# Engineering a nanobody against a tail assembly chaperone

Target, a tail assembly chaperone: MTARAHNPRPGVVLEIIRERETQHAVWGEQNHPAGTGPDVMLLGTLSRFSNLRDVAKVHTDIKAHAGKVTFADILVEEVFEALAEEDPAKLRAELIQVAAVAAQWAEAIDRAEAAR

Starting nanobody: EVQLVESGGRLVRTGGSLRLSCAASGYTFSEYTMGWFRQAPGKEREVVAAISKSDSYAWYADSVKGRFTISRDNAKNTVYLQMNSLKPEDTAVYYCARLRSYSSGYYEEGGRAYWGQGTQVTVSS

Predicted starting complex, target first:
Amino acid sequence: MTARAHNPRPGVVLEIIRERETQHAVWGEQNHPAGTGPDVMLLGTLSRFSNLRDVAKVHTDIKAHAGKVTFADILVEEVFEALAEEDPAKLRAELIQVAAVAAQWAEAIDRAEAAR
Amino acid sequence: EVQLVESGGRLVRTGGSLRLSCAASGYTFSEYTMGWFRQAPGKEREVVAAISKSDSYAWYADSVKGRFTISRDNAKNTVYLQMNSLKPEDTAVYYCARLRSYSSGYYEEGGRAYWGQGTQVTVSS
């Protein structure tokens, strides 16, 4: 594979699919309550998910404005957006966004490795 | 057409207080983080305070913490900055801003920040 080859997004997405297959082989179908919502407390005592979402959002927005945002900032914000969501359809959409940020970050790592 | 119109800037004495207001229109105000920035002559614009869309969290630069309070009224599409214990170093043009966000895939306007025209605050000795 040449250093200039375009690495299509399906590579990381296919790895995610394979990981889901492995998880299913090990654990089977899993059905758990969501445990999400704006008033749910992180670790029972630390803070409500809605507060953590709002803090993460403000800090990520400030850093983005300054040109200093990181993948870690974006991922943390997306995770708390999901954790603070109690509507199942909105929660599902937020979880897809969390997965997309993780995939985007993995793709960025691959590009950095290919450029070395 | 996002519009942000600041008001309330004026000359005040050291130790005085002043409240700035920013009327917002042209977007869904309640969906965005809002902030106040300032720019002193010959300096870069700096963030002073920011407030979450639900107003449950406010962030402040160290230089104003304890003296300034940001608030918002989503029913009136307005963000405020209450400035107490003013110092000459607070002299600047103050700008209201809708902050840009990476976490929203619905950033329809191309992800840019929007600024008001600014309001001058001058703190005399």
């Amino acid at each position: 594979m040449t250093a200039r080859a375009h690495n299509p997004r399906p590579g990381v997405v296919l790895e995610i699919i394979r990981e889901r297959e492995t998880q299913h082989a090990v654990w089977g179908e899993q059905n758990h309550p969501a445990g999400t919502g704006p008033d749910v407390m992180l670790l029972g005592t630390l803070s409500r998910f809605s507060n953590l979402r709002d803090v993460a959002k403000v800090h990520t927005d400030i850093k983005a404005h300054a040109g200093k945002v990181t993948f870690a900032d974006i991922l943390v914000e997306e995770v708390f957006e999901a954790l603070a969501e109690e509507d199942p359809a909105k929660l599902r959409a937020e979880l897809i966004q969390v997965a997309a940020v993780a995939a985007q970050w993995a793709e960025a790592i691959d590009r950095a490795e290919a450029a070395r | 057409e996002v519009q942000l119109v600041e008001s309330g800037g004026r000359l005040v004495r050291t130790g005085g207080s002043l409240r700035l207001s920013c009327a917002a229109s042209g977007y869904t105000f309640s969906e965005y983080t809002m902030g106040w920035f300032r720019q002193a002559p010959g300096k870069e614009r700096e963030v002073v305070a920011a407030i979450s869309k639900s107003d449950s969290y406010a962030w402040y630069a160290d230089s104003v913490k304890g003296r300034f309070t940001i608030s918002r009224d989503n029913a009136k599409n307005t963000v405020y900055l209450q400035m107490n214990s003013l110092k000459p170093e607070d002299t600047a043009v103050y700008y209201c801003a809708r902050l840009r966000s990476y976490s929203s895939g619905y950033y329809e306007e191309g992800g840019r920040a929007y600024w008001g025209q600014g309001t001058q605050v001058t703190v005399s000795s």

The site centred on a helical stretch of the target, where charged Asp54, Lys57 and Asp61 lay among nonpolar Val55, Val58, Ile62 and Ala64, alongside His59 and His65. All three nanobody binding loops (CDR1 to CDR3) met this stretch, and framework residues Phe37 and Trp115 rested against target His65.

Every structure and binding effect described here was predicted by computer, not measured. Each variant was built on the best design so far, called the reference. Numbering runs sequentially along each chain, without an antibody scheme, and all swaps were in the binder.

## 1. Positions 52 and 100

Serine 52 to asparagine changed a CDR2 residue lying against target Asp54, and arginine 100 to valine changed a CDR3 residue grazing target Asp61 and Ala64. Computed binding held about level, and the reference stayed. Binder Asn52 leaned on target Val58 while Val100 remained peripheral. Added packing elsewhere may have offset a lost hydrogen bond from binder Ser54.

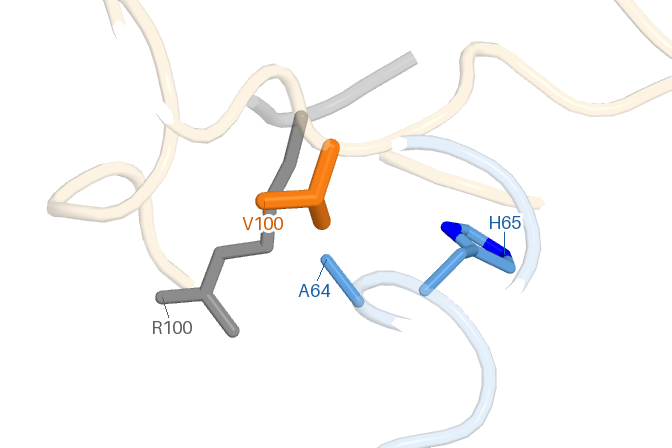
Arginine 100 (gray) to valine (orange), with target Ala64 and His65 (blue). The close-ups each come from a single predicted structure, whose polar contacts are dashed; a bond that most other predictions lack is treated as absent in the text.

## 2. Positions 33, 57 and 100

This variant combined threonine 33 to isoleucine, tyrosine 57 to phenylalanine and arginine 100 to histidine. In CDR1, Thr33 had hydrogen-bonded to target Asp61. In CDR2, Tyr57 had covered target Asp54, Val55, Val58 and His59, hydrogen-bonding to the last. The variant ranked far worse and could not be placed reliably, perhaps because two bonding hydroxyls vanished together.

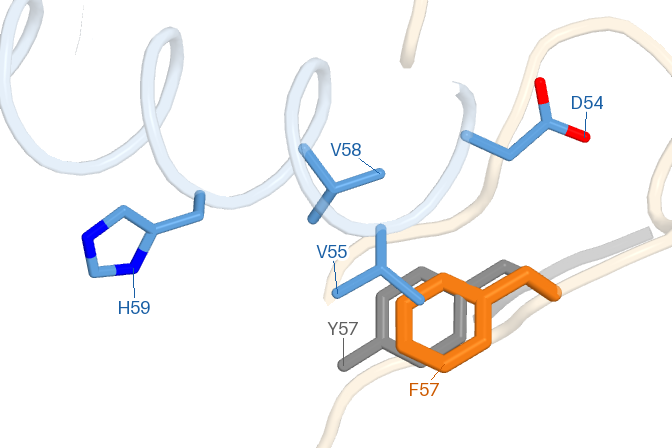
Tyrosine 57 to phenylalanine, with target Asp54, Val55, Val58 and His59.

## 3. Positions 50, 51 and 52

CDR2 received alanine 50 to tyrosine, isoleucine 51 to tyrosine and serine 52 to histidine. The old residues had touched target Ile62, Val58 (faintly) and Asp54, respectively. Computed binding went down sharply, and no dependable complex emerged. Three rings probably overcrowded the loop.

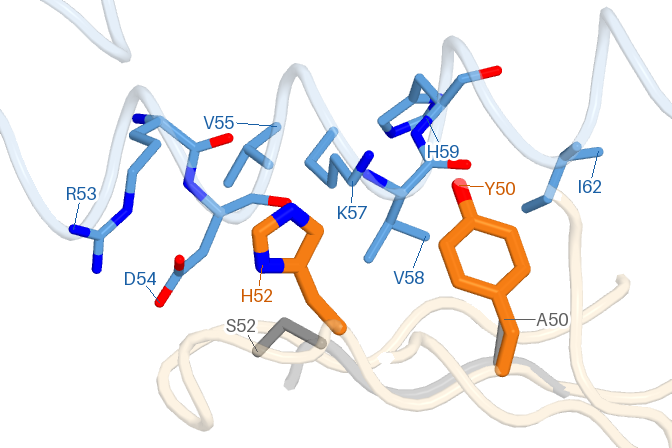
Serine 52 to histidine and alanine 50 to tyrosine, overlaid on the reference pose, with target Asp54, Val58 and Ile62.

## 4. Positions 33 and 59

Threonine 33 to glutamate altered a partner of target Asp61, while tryptophan 59 to isoleucine altered a CDR2 contact with target Ile62. The predicted effect was strongly negative, with the binder's position uncertain. Repulsion between acids or loss of the broad ring could have been responsible.

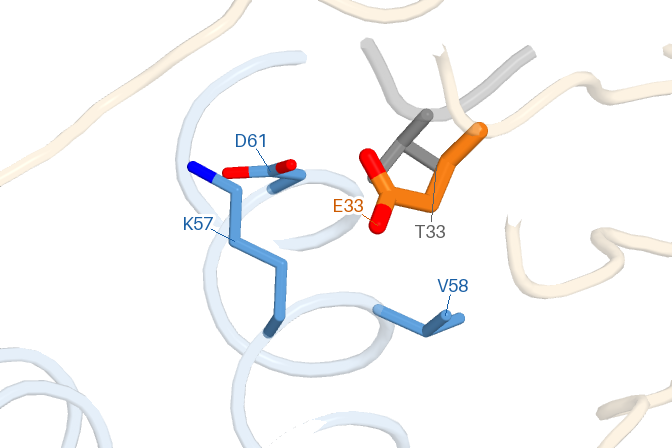
Threonine 33 to glutamate, with target Lys57, Val58 and Asp61.

## 5. Positions 100 and 102

Arginine 100 to asparagine accompanied tyrosine 102 to tryptophan. In CDR3, Tyr102 had lain against target Ala64, Val69 and Ile74. The variant ranked about the same and was set aside. Binder Trp102 kept only target Ile74, and Asn100 brushed target Asp61, suggesting that neither original side chain was essential.

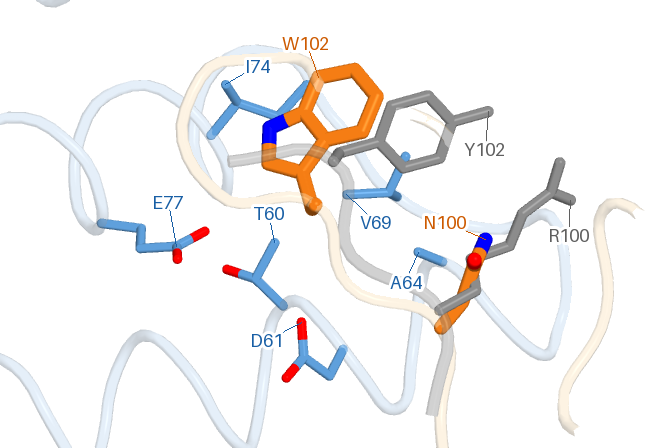
Tyrosine 102 to tryptophan and arginine 100 to asparagine, with target Asp61, Ala64, Val69 and Ile74.

## 6. Positions 52 and 57

Serine 52 to glycine and tyrosine 57 to arginine replaced two residues touching target Asp54. The pair was predicted to impair binding, and the docking was unreliable. Glycine may have loosened CDR2, while arginine probably suited the target's valines poorly.

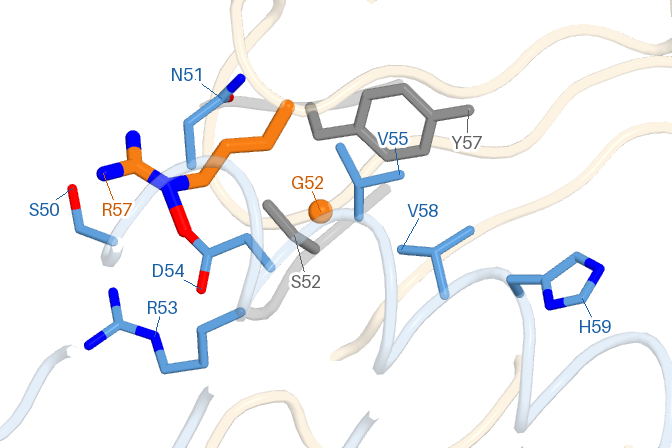
Tyrosine 57 to arginine and serine 52 to glycine, with target Asp54, Val55, Val58 and His59.

## 7. Positions 100 and 113

Arginine 100 to proline came with alanine 113 to threonine, at a CDR3 position just reaching target His65. Computed binding went up, and both swaps entered the reference. Binder Pro100 nestled against target Ala64 and His65, and Thr113 hydrogen-bonded to that histidine. This closer fit plausibly outweighed the lost bond between binder Ser101 and target Lys57, although neither swap was tested alone.

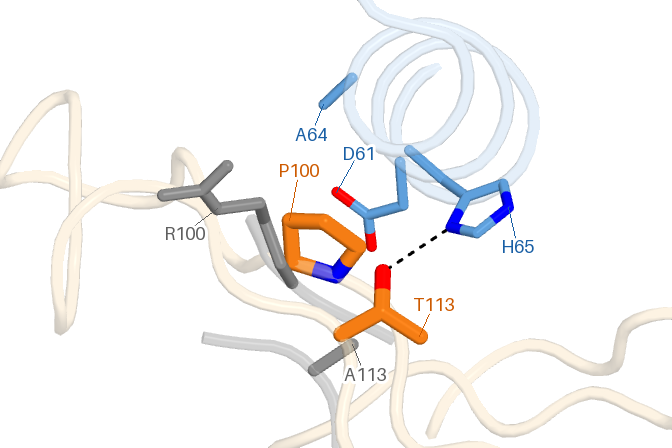
Arginine 100 to proline and alanine 113 to threonine, with target Asp61, Ala64 and His65.

## 8. Positions 52, 57 and 103

Beside target Asp54 came serine 52 to tyrosine and tyrosine 57 to leucine. Serine 103 to lysine changed a CDR3 residue skimming target Lys57 and Glu78. Together they were expected to hurt considerably. No trustworthy pose resulted, possibly because position 52 lacked room for a ring and position 57 needed one.

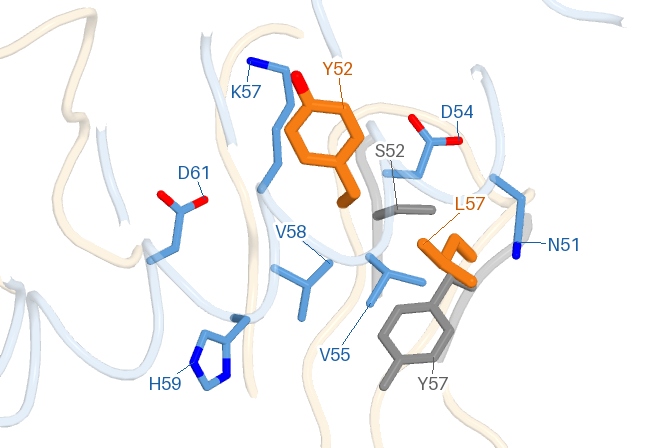
Tyrosine 57 to leucine and serine 52 to tyrosine, with target Asp54, Val55, Val58 and His59.

## 9. Positions 52, 103 and 104

Serine 52 to aspartate joined serine 103 to glycine and serine 104 to tyrosine. Binder Ser104 had lightly touched target Glu78 and Gln97. This variant ranked much worse, with its placement unresolved. An acid facing target Asp54 was one plausible cause.

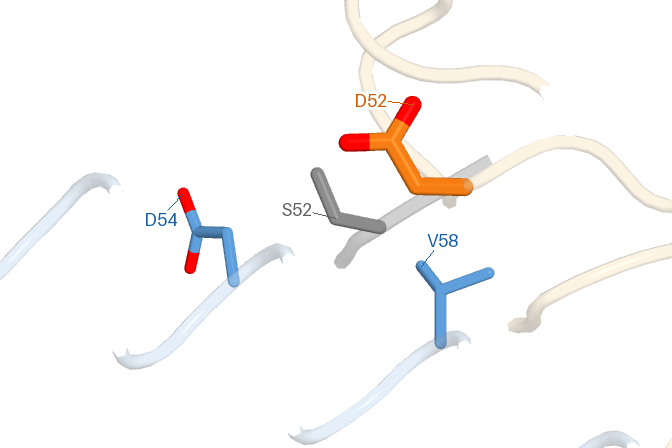
Serine 52 to aspartate, with target Asp54 and Val58.

## 10. Positions 31 and 102

Glutamate 31 to arginine, at a CDR1 position without lasting target contact, accompanied tyrosine 102 to valine, where the ring had met target Ala64. The predicted effect was positive, and both were kept. Binder Val102 touched target Thr60, and Ser101 regained its bond to target Lys57. The smaller residue may have let CDR3 settle, though binder Arg31, still without a steady partner, could have contributed through charge.

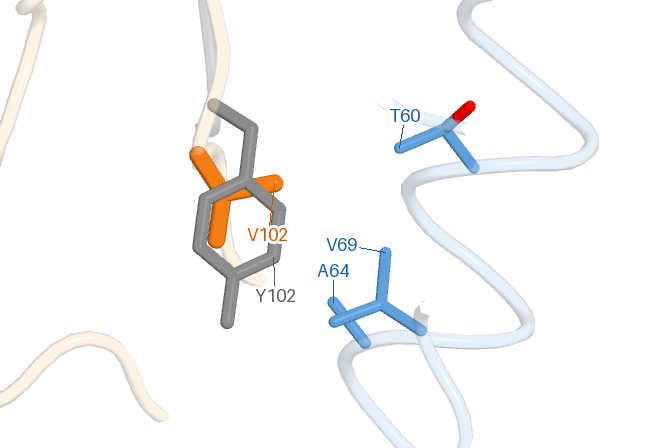
Tyrosine 102 to valine, with target Thr60, Ala64 and Val69.

## 11. Positions 105 and 107

Glycine 105 to serine and tyrosine 107 to aspartate changed CDR3 residues lacking consistent target contacts. Computed binding scarcely moved, so the reference stood. Binder Ser105 grazed target Gln97. Elsewhere, binder Lys53 reached target Lys57 while Ser104 lost a backbone hydrogen bond to target Glu78, changes that perhaps cancelled.

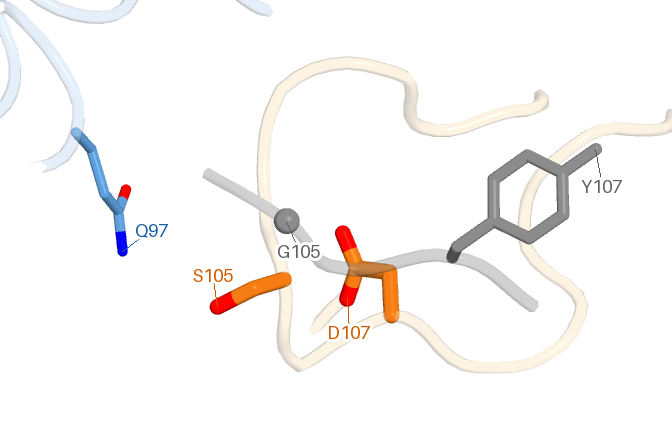
Glycine 105 to serine and tyrosine 107 to aspartate, with target Gln97.

## 12. Positions 99 and 101

The next CDR3 swaps were leucine 99 to isoleucine and serine 101 to alanine. The leucine had contacted target Asp61, Ile62 and His65, and the serine had bonded to target Lys57. Computed binding fell steeply, leaving no reliable arrangement. Because variant 7 had tolerated losing that bond, isoleucine's branching near the backbone seemed the likelier cause.

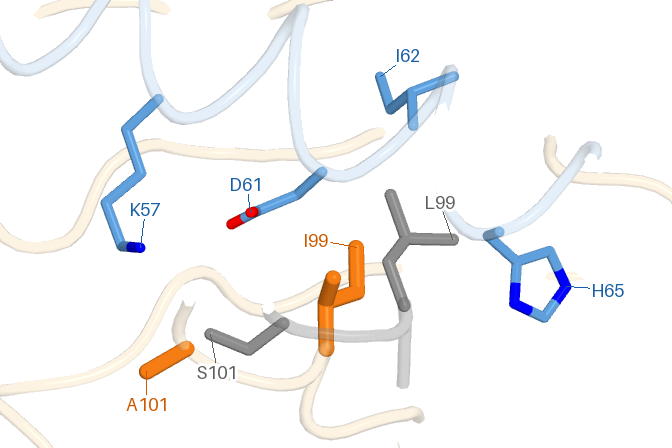
Leucine 99 to isoleucine and serine 101 to alanine, with target Lys57, Asp61, Ile62 and His65.

## 13. Positions 56 and 57

Serine 56 to asparagine replaced a hydrogen-bond partner of target Asp54, and tyrosine 57 to lysine replaced the ring over target Val55 and Val58. The pair was predicted to impair binding severely. The pose was uncertain, but flexible, charged lysine probably made a poor substitute for an aromatic surface.

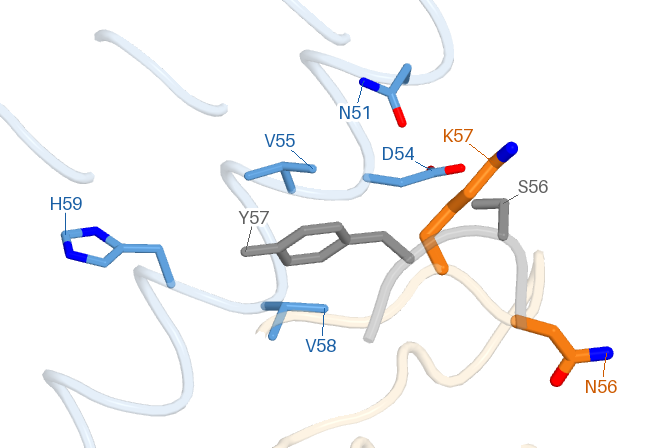
Tyrosine 57 to lysine and serine 56 to asparagine, with target Asp54, Val55, Val58 and His59.

## 14. Positions 100 and 102

Proline 100 to arginine changed the contact with target Ala64 and His65, and valine 102 to arginine changed that with target Thr60. The variant ranked far worse. Binder Arg100 kept proline's partners and Arg102 reached target Ile74, but binder Thr33 and Tyr57 lost some packing. Two long, positive side chains may have disturbed the overall fit.

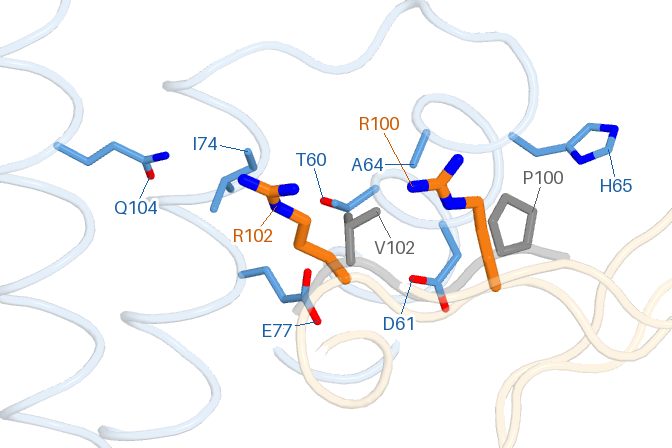
Valine 102 to arginine and proline 100 to arginine, with target Thr60, Ala64, His65 and Ile74.

## 15. Positions 53 and 103

Lysine 53 to aspartate changed a CDR2 residue without a steady partner, and serine 103 to threonine changed one brushing target Glu78. The swaps were expected to help and were carried forward. Binder Asp53 formed a salt bridge with target Arg53 and touched target Lys57, while Thr103 pressed against target Glu77 and Glu78. These gains apparently outweighed the nearby negative charge of target Asp54 and the loss of binder Ser101's hydrogen bond.

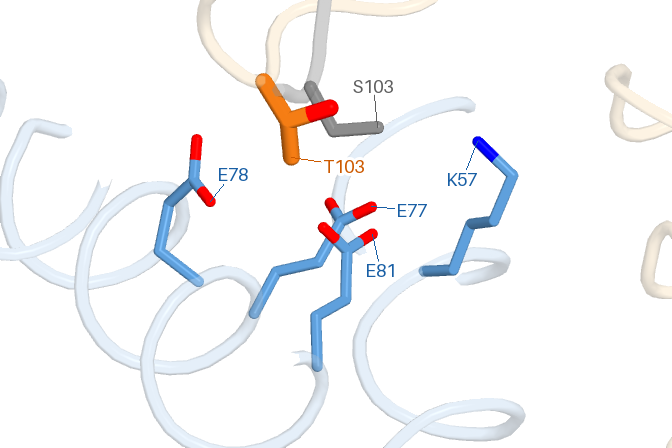
Serine 103 to threonine, with target Lys57, Glu77, Glu78 and Glu81.

## 16. Positions 54, 55 and 56

CDR2 received serine 54 to threonine, aspartate 55 to glycine and serine 56 to asparagine. Binder Ser54 had hydrogen-bonded to target Asp54, Ser56 by now only grazed it, and Asp55 had no stable contact. The variant ranked better and became the reference. Binder Thr54 kept the bond and added packing, while the other two gained no contacts. The extra methyl may have helped, as may removing an acid near target Asp54.

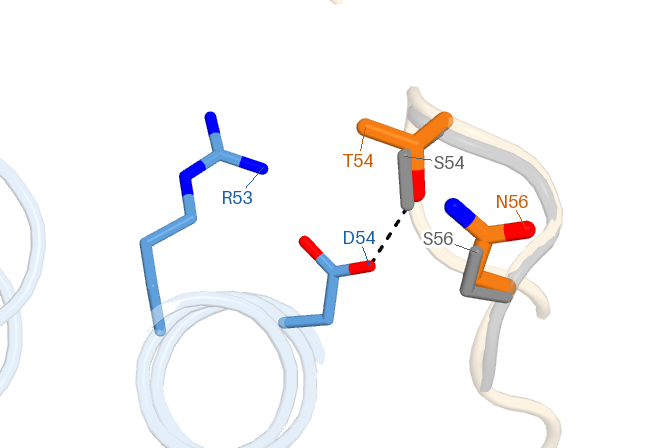
Serine 54 to threonine and serine 56 to asparagine, with target Arg53 and Asp54.

## 17. Positions 52 and 57

Serine 52 to asparagine, beside target Asp54, was paired with tyrosine 57 to phenylalanine, at the residue bonded to target His59. Computed binding went down. Binder Asn52 hydrogen-bonded to target Asp54, while Phe57 kept the target's valines but lost His59. Since variant 1 had tolerated the asparagine, the missing hydroxyl was the likelier explanation.

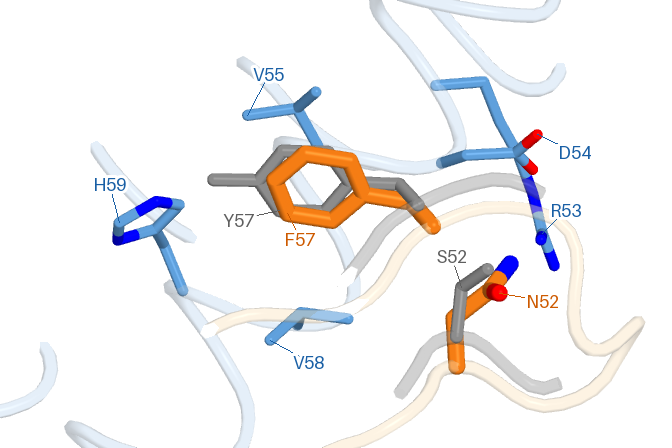
Tyrosine 57 to phenylalanine and serine 52 to asparagine, with target Asp54, Val55, Val58 and His59.

## 18. Positions 99 and 102

Leucine 99 to tyrosine changed the contact with target Asp61, Ile62 and His65. Valine 102 to threonine changed a residue now loosely touching target Thr60 and its surroundings. The predicted effect was negative. Binder Tyr99 retained leucine's partners and Tyr107 gained packing, but Thr103 lost its packing against target Glu77 and Glu78, suggesting an unfavorable shift of CDR3.

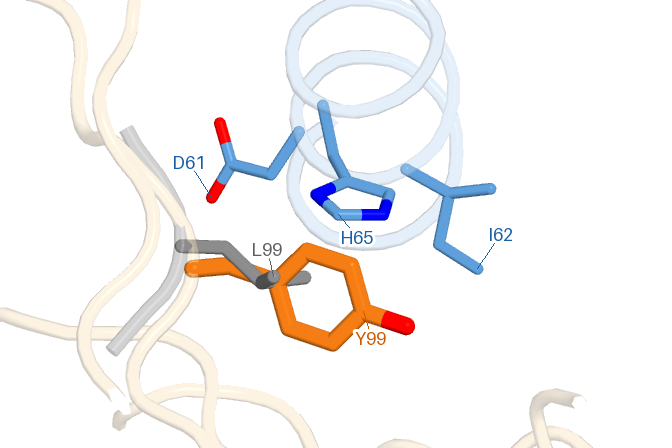
Leucine 99 to tyrosine, with target Asp61, Ile62 and His65.

## What the target wants from a binder

The best design was variant 16, which also carried the swaps of variants 7, 10 and 15. It ranked far better than the start, with a confidently predicted interface.

Final nanobody: EVQLVESGGRLVRTGGSLRLSCAASGYTFSRYTMGWFRQAPGKEREVVAAISDTGNYAWYADSVKGRFTISRDNAKNTVYLQMNSLKPEDTAVYYCARLPSVTSGYYEEGGRTYWGQGTQVTVSS

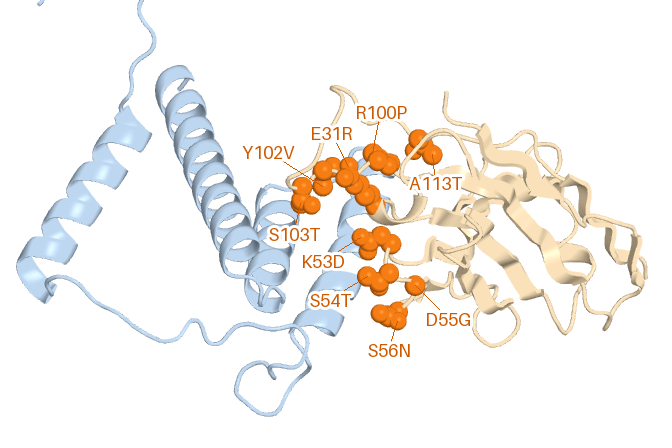
The final complex, with the target pale blue, the binder pale orange and side chains differing from the start as orange spheres.

The predictions favored preserving a binder core: Thr33's hydroxyl for target Asp61, Tyr57's ring and hydroxyl for the target's valines and His59, and nonpolar Ala50, Trp59 and Leu99 around target Ile62. Target His65 was best accommodated by binder Phe37 and Trp115 together with Pro100 and hydrogen-bonding Thr113.

Around that core, they favored compact binder residues: an acid at 53 facing target Arg53, threonine at 54 facing target Asp54, valine at 102, threonine at 103 bonding to target Glu77, and serine at 104 bonding to target Glu78 and Gln97.

They disfavored variants that replaced binder Thr33, Tyr57 or Leu99, put rings or an acid at 52, or placed arginines at both 100 and 102. Because swaps always came in groups, each single-position preference remained an inference.